# Mutating a minibinder against a Streptomyces DUF6891 protein

The target was a DUF6891 domain-containing protein from Streptomyces.

Target sequence: MRSSERLWLQRLDEQETWAGPTDPDRLEQAFAALEDDGIVAREDFSCCRGCGMTEIGAEADGRPGVRGFVFFHHQGTRGAAQGYGLSLYYGGFDGSEETTKAVGHEVVAALAAAGLSAQWDGDPGKAIDVAPLETRKRLVG

Starting binder sequence: SILEEFERIIDEKDNAEAYNFYMGSFPKLRRTVSPEEFERIVRVVAEKFKARGNTQAYRNIMMILED

Co-folded model of the target and the binder:
């Protein structure tokens, strides 16, 4: 009735103002944290893995203190929208295994801190998979 | 040639310096030469790192050629 409807609408308004991030928001938060820590982080970057690997070095653009990178490409975005999760590609800018492993661990930690589940066995030759990933366009309203 | 010049870089630099040079150069190289020539150069550079025991650099560079 009006009392219960009013309370429900009030809760929705509070939830919308306080509403927690969606999974795309969590991903953006993780990428922002990585950027602050010297890891170039790019969402929906380039058309494919090869193109992304070719172009990602330019994103550092001479910035001091950048150690590595992480990105996913347009095809990855499409896969996530279809419910297949998301693969992240990463590495150290010095090309070393040690730095690439460190970047991988930092990426996994940033995802976990943002509330996402990452799947990676620590092998620097393997992508980091984010699954499950809920790709919502809007909140309930 | 562009390939000969690129091959000398790895002989004159340590692994990290050489890797940074190549990765920073590949975007412009890709726009400057044919796709076939770009692939040839990328493969030669990757094999140079492999020959020096730098498997991770080899993998990263070879990923450039993946779809």

All structures, and every gain or loss in binding, were computed rather than measured.

## 1. N20D

With N20D, in binder helix 2, the design was predicted to bind worse than the starting sequence, which remained the reference. The mutation replaced a neutral amide with a negative charge of similar size. Neither binder could be placed reliably on the target, so no contact explained the difference.

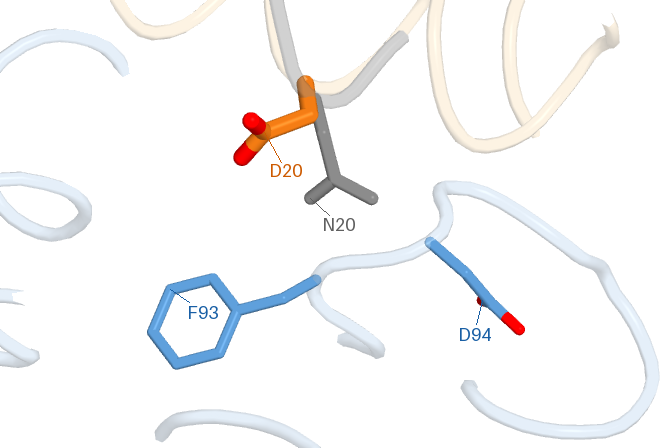
Binder mutation N20D, with the old side chain in gray, the new one in orange, and target F93 and D94 in blue. In every panel, a dashed line is a polar contact in that particular model; some don't hold up in repeat predictions, and the text doesn't count them.

## 2. A16M+F38N+Q56Y+N60G

Computed binding went down with A16M+F38N+Q56Y+N60G, and the mutations were dropped. They enlarged a side chain in helix 2, removed an aromatic ring from helix 3, and put a tyrosine and a glycine into helix 4. Glycine tends to destabilize helices, but with the binding mode still uncertain, no single mutation could be blamed.

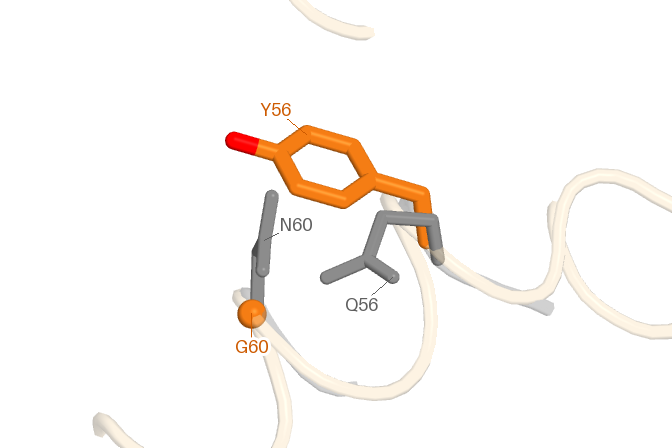
Q56Y and N60G, with the old binder laid onto the new pose and no target residue near enough to draw.

## 3. Y19N+M63E

The Y19N+M63E design was expected to be a weaker binder, so the starting sequence stayed as the reference. Large, mostly nonpolar side chains in helices 2 and 4 gave way to polar ones. Neither complex was modelled well enough to show what this did at the interface.

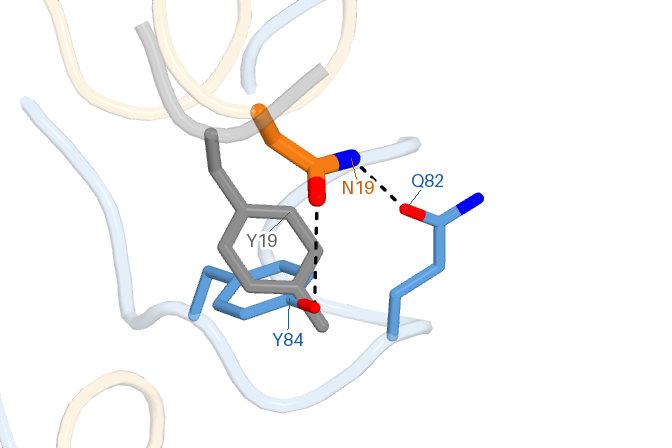
Y19N with target Q82 and Y84, the old binder superposed on the new pose.

## 4. N54R

N54R, in a binder loop, made the modelled interaction stronger, and this design became the reference. The binder now had a credible position on the target, with helix 2 lying against target T54 and the F93–G95 loop, and helix 4 reaching target R49 and S96. Binder R54 itself made no consistent contact with the target, so the contacts did not explain its benefit.

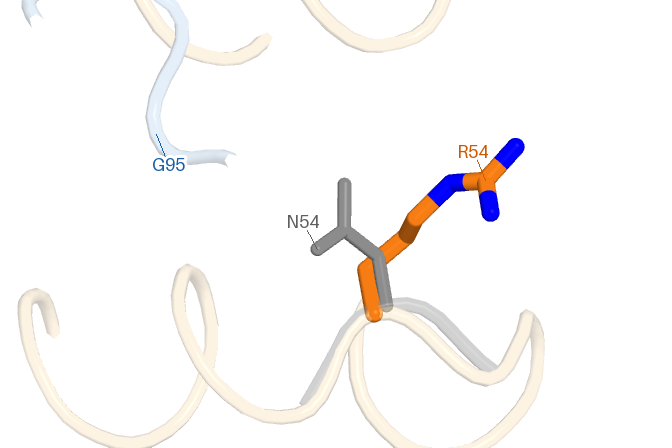
Binder mutation N54R with target G95.

## 5. A16L+Y19I

A16L+Y19I, both in helix 2, was predicted to bind far worse and was not kept. In the reference, binder A16 sat against target D94, and binder Y19 lay across target F93, D94 and G95. The mutant had no well-defined placement. Leucine may have been too bulky beside the target loop, or branched isoleucine a poor substitute for a flat ring, but the design did not separate these possibilities.

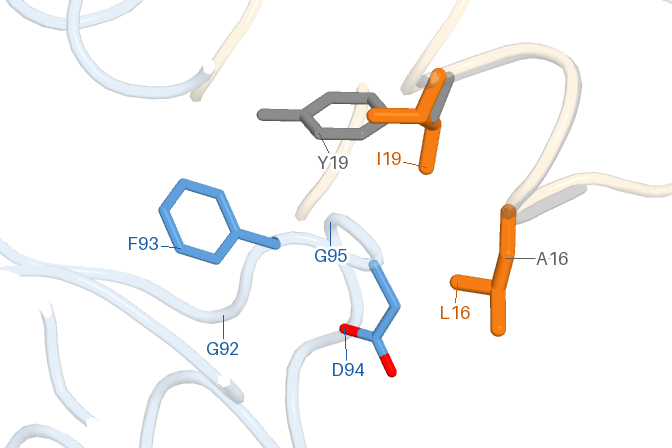
A16L+Y19I laid onto the reference pose, with target G92, F93, D94 and G95.

## 6. D14G

The loop mutation D14G lowered computed binding and was discarded. Neither aspartate nor glycine at this binder position engaged the target steadily. Glycine may have loosened the loop leading into helix 2, although the contacts offered no evidence for this.

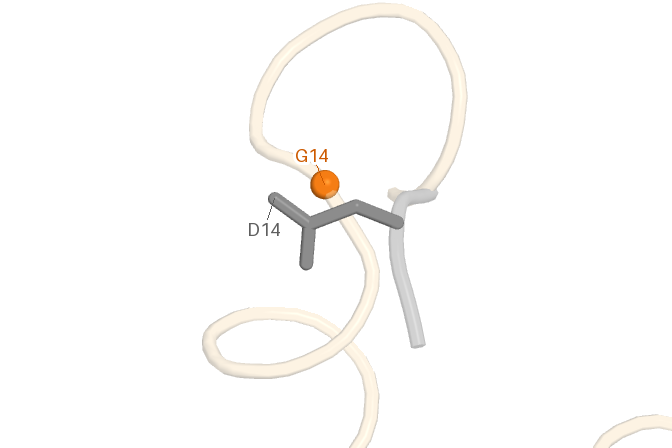
D14G, with no target residue close enough to be drawn.

## 7. Y19L+M63R

With Y19L+M63R the modelled interaction got much weaker, and the reference stood. Binder Y19 in helix 2 had covered the target's F93–G95 loop, while binder M63 in helix 4 had rested against target R49. After the mutations, the binder could no longer be docked with confidence.

Leucine lacked the tyrosine's flat face, and the new arginine would have brought a positive charge close to that of target R49. Either could have contributed.

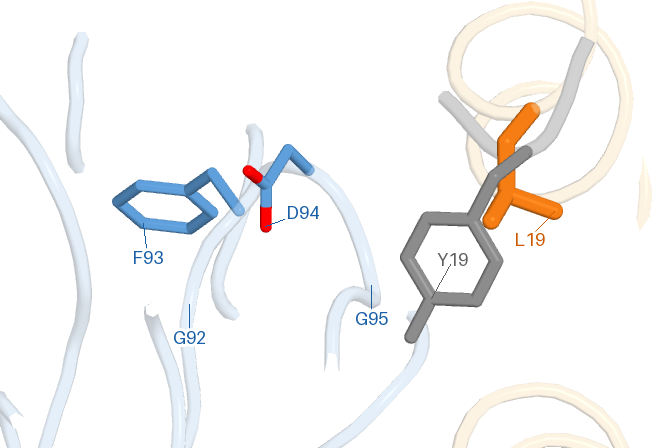
Y19L superposed on the reference pose, with target G92, F93, D94 and G95.

## 8. A16S+F21Y+P27A+Q56K

The design carrying A16S+F21Y+P27A+Q56K was expected to be a far weaker binder and was set aside. In the reference's helix 2, A16 touched target D94, P27 touched target T54, and F21 had no regular target partner. Binder Q56, in helix 4, lay against target S96, E97, T100 and P124 and hydrogen-bonded to the backbone of P124.

The mutant's placement was uncertain. A lysine near target E97 might have seemed attractive, but it may have fitted this site less well than glutamine. Its effect could not be separated from those of the other mutations.

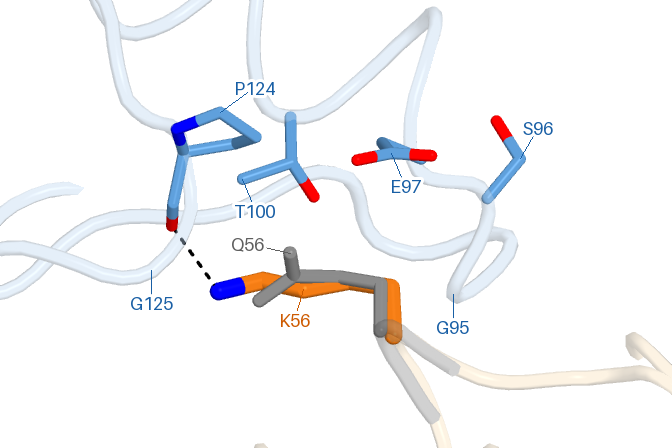
Q56K with target G95, S96, E97, T100, P124 and G125.

## 9. N20V

Computed binding fell sharply with N20V, which was not carried forward. Binder N20, in helix 2, had only grazed target F93, yet the valine design lost its defined position on the target. So slight a contact did not account for so large an effect. Valine's short, branched, nonpolar side chain may have suited this helical site poorly.

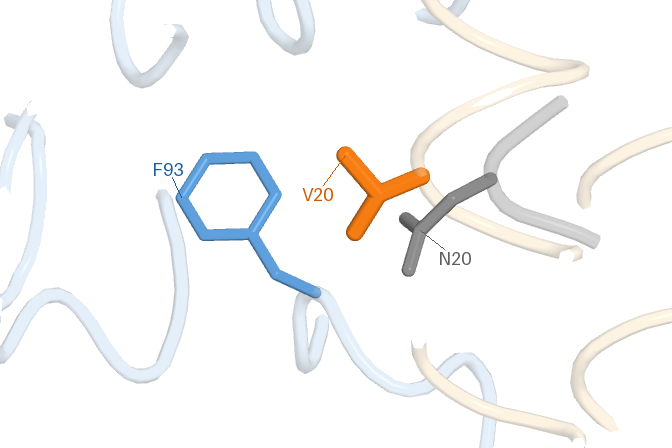
Binder mutation N20V with target F93.

## 10. A16H+F26L

A16H+F26L, both in helix 2, was predicted to bind much worse, leaving the reference unchanged. Binder A16 had been in contact with target D94, and binder F26 with target T54. No reliable complex emerged for the mutant. Histidine could have crowded the target loop, or the smaller leucine could have left a gap near target T54, but neither mutation was tested alone.

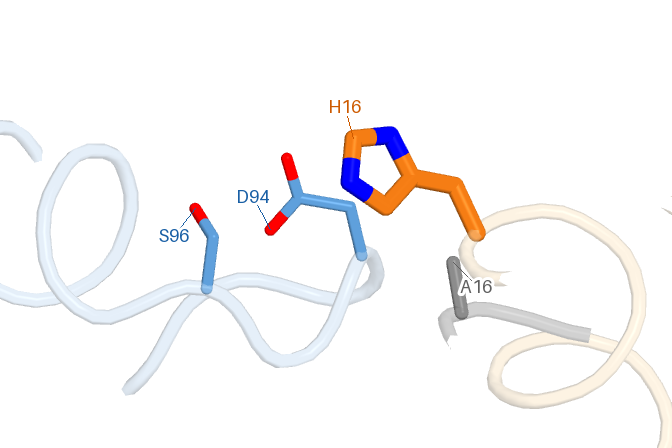
A16H with target D94 and S96.

## 11. N20R

Computed binding went up with N20R, which joined N54R in the reference. Where the asparagine in helix 2 had only brushed target F93, arginine made a definite contact with it. Its long chain and flat guanidinium group are well suited to lying against an aromatic residue. Since aspartate and valine had both lowered predicted binding, reach, positive charge or both probably mattered here.

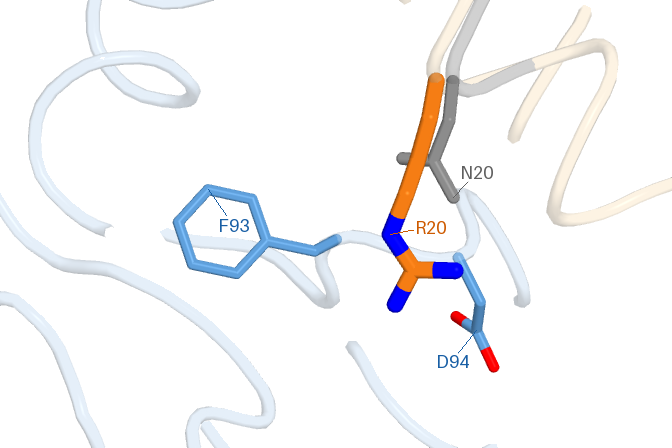
N20R with target F93 and D94.

## 12. I64M

I64M, in helix 4, weakened the modelled interaction and was not adopted. Binder I64 had rested on target T54, and methionine kept that contact while also reaching target G50. The wider contact did not explain the result, though ordering a more flexible side chain may have carried a cost in this reference.

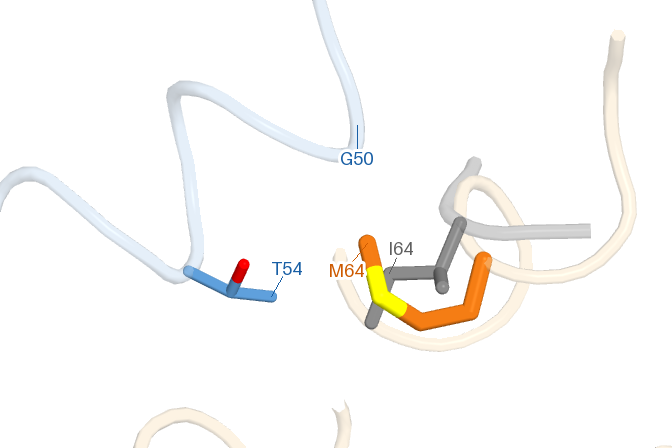
I64M with target G50 and T54.

## 13. I2V+G24Y

The I2V+G24Y design was expected to be a far stronger binder, and both mutations entered the reference. Binder position 2, in helix 1, had no steady partner on the target before or after. In helix 2, G24 had only skimmed target T54, whereas Y24 spread across target G57, A60, D61 and F93.

Nearby contacts also shifted. Binder R20 traded its contact with target F93 for a hydrogen bond to the backbone of target V66. Binder M23 moved from target M53 and T54 to F93, and binder P27 met target E55. G24Y was the likelier cause, perhaps by helping helix 2 settle differently, but it was not tested without I2V.

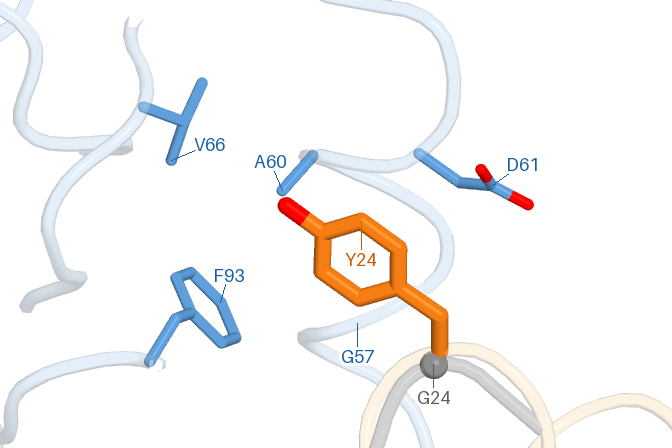
G24Y with target G57, A60, D61, V66 and F93, the old binder laid onto the new pose.

## 14. E39R

With E39R, in helix 3, the design was predicted to bind worse, and the reference was retained. Neither side chain held a contact with the target, although binder Y24 lost touch with target D61. Any effect of the charge reversal was presumably indirect.

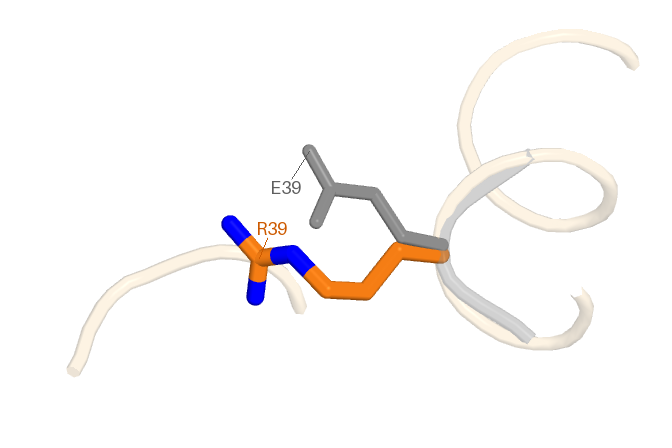
E39R, with no target residue within drawing distance.

## 15. K13L

The modelled interaction got weaker with the loop mutation K13L, so it was dropped. Binder position 13 made no lasting target contact in either form. Elsewhere, binder M23 lost target F93, and binder Y24 exchanged target G57 and A60 for A58. This suggested that a change in the preceding loop could alter how helix 2 sat on the target.

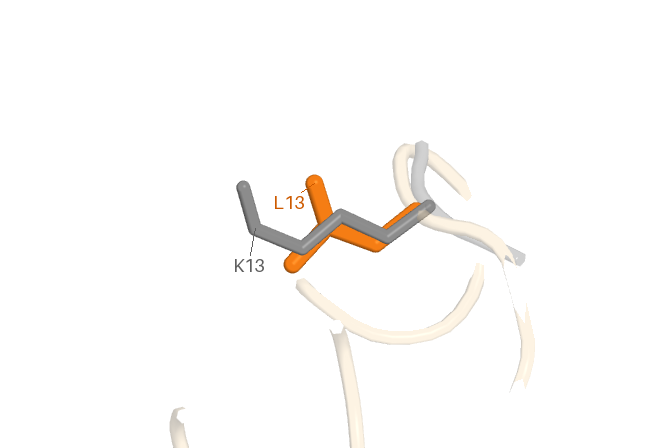
K13L, with no target residue near enough to show.

## 16. E66L

E66L, in the loop at the binder's C terminus, sent computed binding far down and was rejected. Binder E66 had formed a salt bridge with target R49, while leucine made only glancing contact with target R49 and G50. Loss of the charge pair was the simplest explanation, since a nonpolar side chain could not replace the attraction between carboxylate and arginine.

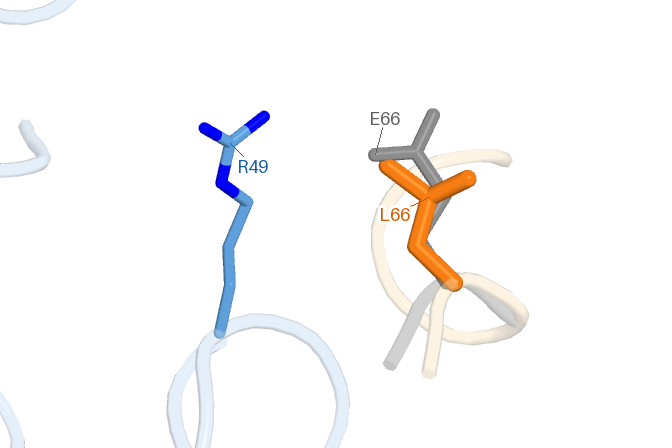
Binder mutation E66L with target R49.

## 17. I64V

The I64V design was predicted to bind far worse and was not kept. In the reference, I64 on helix 4 touched both target M53 and T54, but valine, shorter by one carbon, reached only T54.

The surrounding interface rearranged. Binder R20, F26 and N60 gained contacts with target F93, T54 and M53, respectively, while binder M23 lost target F93 and binder Y24 lost target G57 and A60. Valine may have been too small to fill the space against the target helix, allowing the binder to shift.

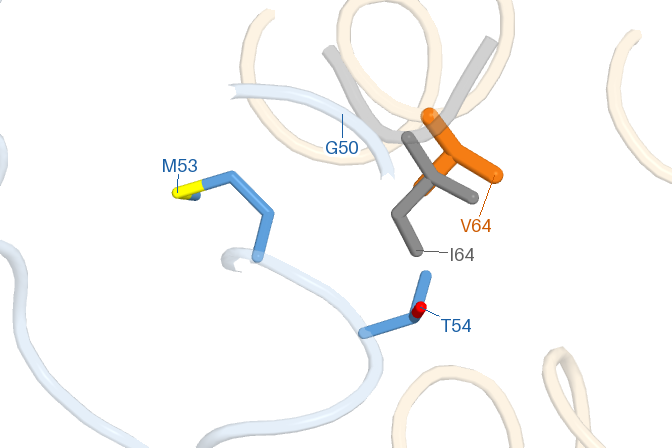
I64V with target G50, M53 and T54.

## 18. A16I+Y19A+R20M+E66D

A16I+Y19A+R20M+E66D made the modelled interaction much weaker, and the reference stayed as it was. In helix 2, binder A16 and Y19 had lain against the target loop around D94, and binder R20 had hydrogen-bonded to the backbone of target V66. In the terminal loop, binder E66 had paired with target R49.

The mutant could not be positioned reliably. Isoleucine added bulk, alanine removed a ring, methionine could not donate the hydrogen bond, and aspartate shortened the acid's reach. Any of these might have contributed.

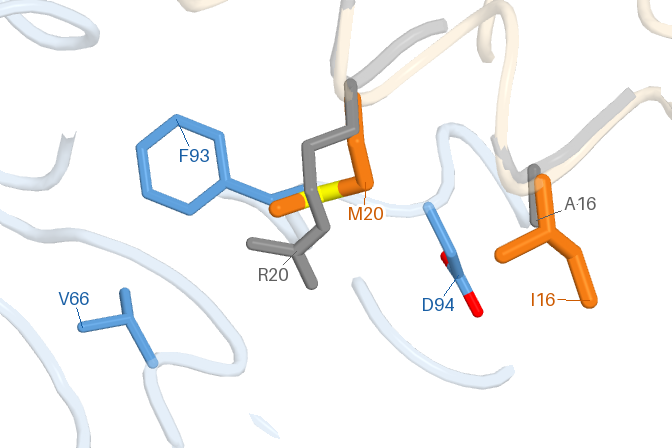
R20M and A16I laid onto the reference pose, with target V66, F93 and D94.

## 19. Y24S+E39R+T55K+I64M

The Y24S+E39R+T55K+I64M design was expected to be a stronger binder and became the reference. In helix 2, S24 kept only a light touch on target G57, where tyrosine had covered target G57, A60, D61 and F93. Binder positions 39 (helix 3) and 55 (helix 4) had no steady target contact before or after. Binder M64, in helix 4, met target M53 and T54 as isoleucine had. Elsewhere, binder R20 regained target F93 and binder N60 gained target M53.

Those new contacts may have offset the loss of the ring, but no mutation could be credited individually. E39R and I64M had each lowered computed binding when tried alone, so their effects either depended on the surrounding sequence or were outweighed here.

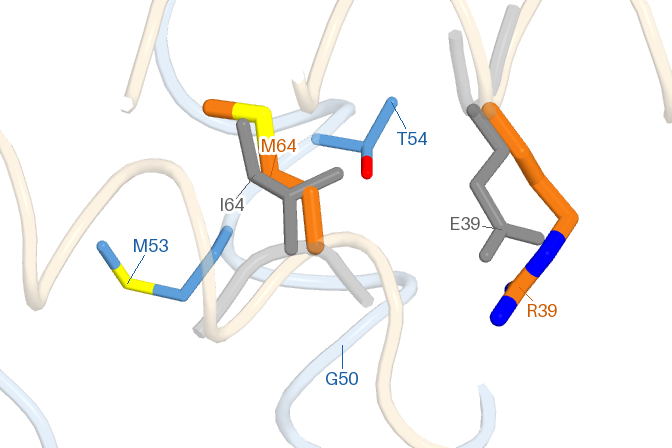
I64M and E39R, with target G50, M53 and T54.

## Final design

Design 19 was the best overall. It had a confidently modelled interface and was predicted to bind far better than the starting sequence, from which it differed by I2V+N20R+G24S+E39R+N54R+T55K+I64M.

Final binder sequence: SVLEEFERIIDEKDNAEAYRFYMSSFPKLRRTVSPEEFRRIVRVVAEKFKARGRKQAYRNIMMMLED

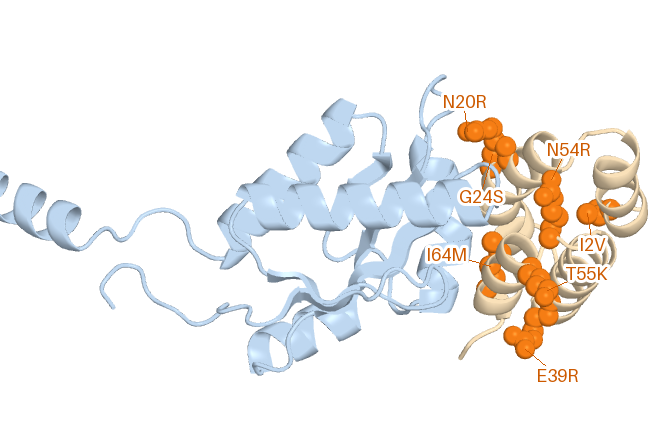
The whole final complex, with the target in pale blue, the binder in pale orange, and side chains that differ from the start as orange spheres.

## What the predictions favored

The predictions favored a binder that covered both the target's F93–S96 loop and its helical stretch from R49 to A58, mainly with helices 2 and 4.

At the target loop, the favored arrangement was a small residue at binder position 16, an aromatic ring at 19 and methionine at 23. Support for A16 and Y19 came from their contacts and from combined mutations only. The evidence for binder R20 was more direct, and in the final design it both lay against target F93 and hydrogen-bonded to the backbone of target V66. From helix 4, binder Q56 contacted target G95, S96, E97 and T100, while binder A57 made a backbone-to-backbone hydrogen bond with target G95.

Along the target's helical stretch, the models favored large nonpolar side chains flanked by complementary charges. Binder F38, M63 and M64, together with N60, covered target M53 and T54, and binder P27 met target E55 and A58. Binder R30 and R31 formed salt bridges with target E55, and binder E66 formed one with target R49.

The single changes most clearly disfavored were replacing the acid at binder position 66 with leucine and placing valine at 20 or 64. Position 24 did not require a large ring, since the best design carried serine there. Binder loops also mattered without steady target contacts: the predictions favored arginine at 54 and disfavored replacing K13 with leucine or D14 with glycine.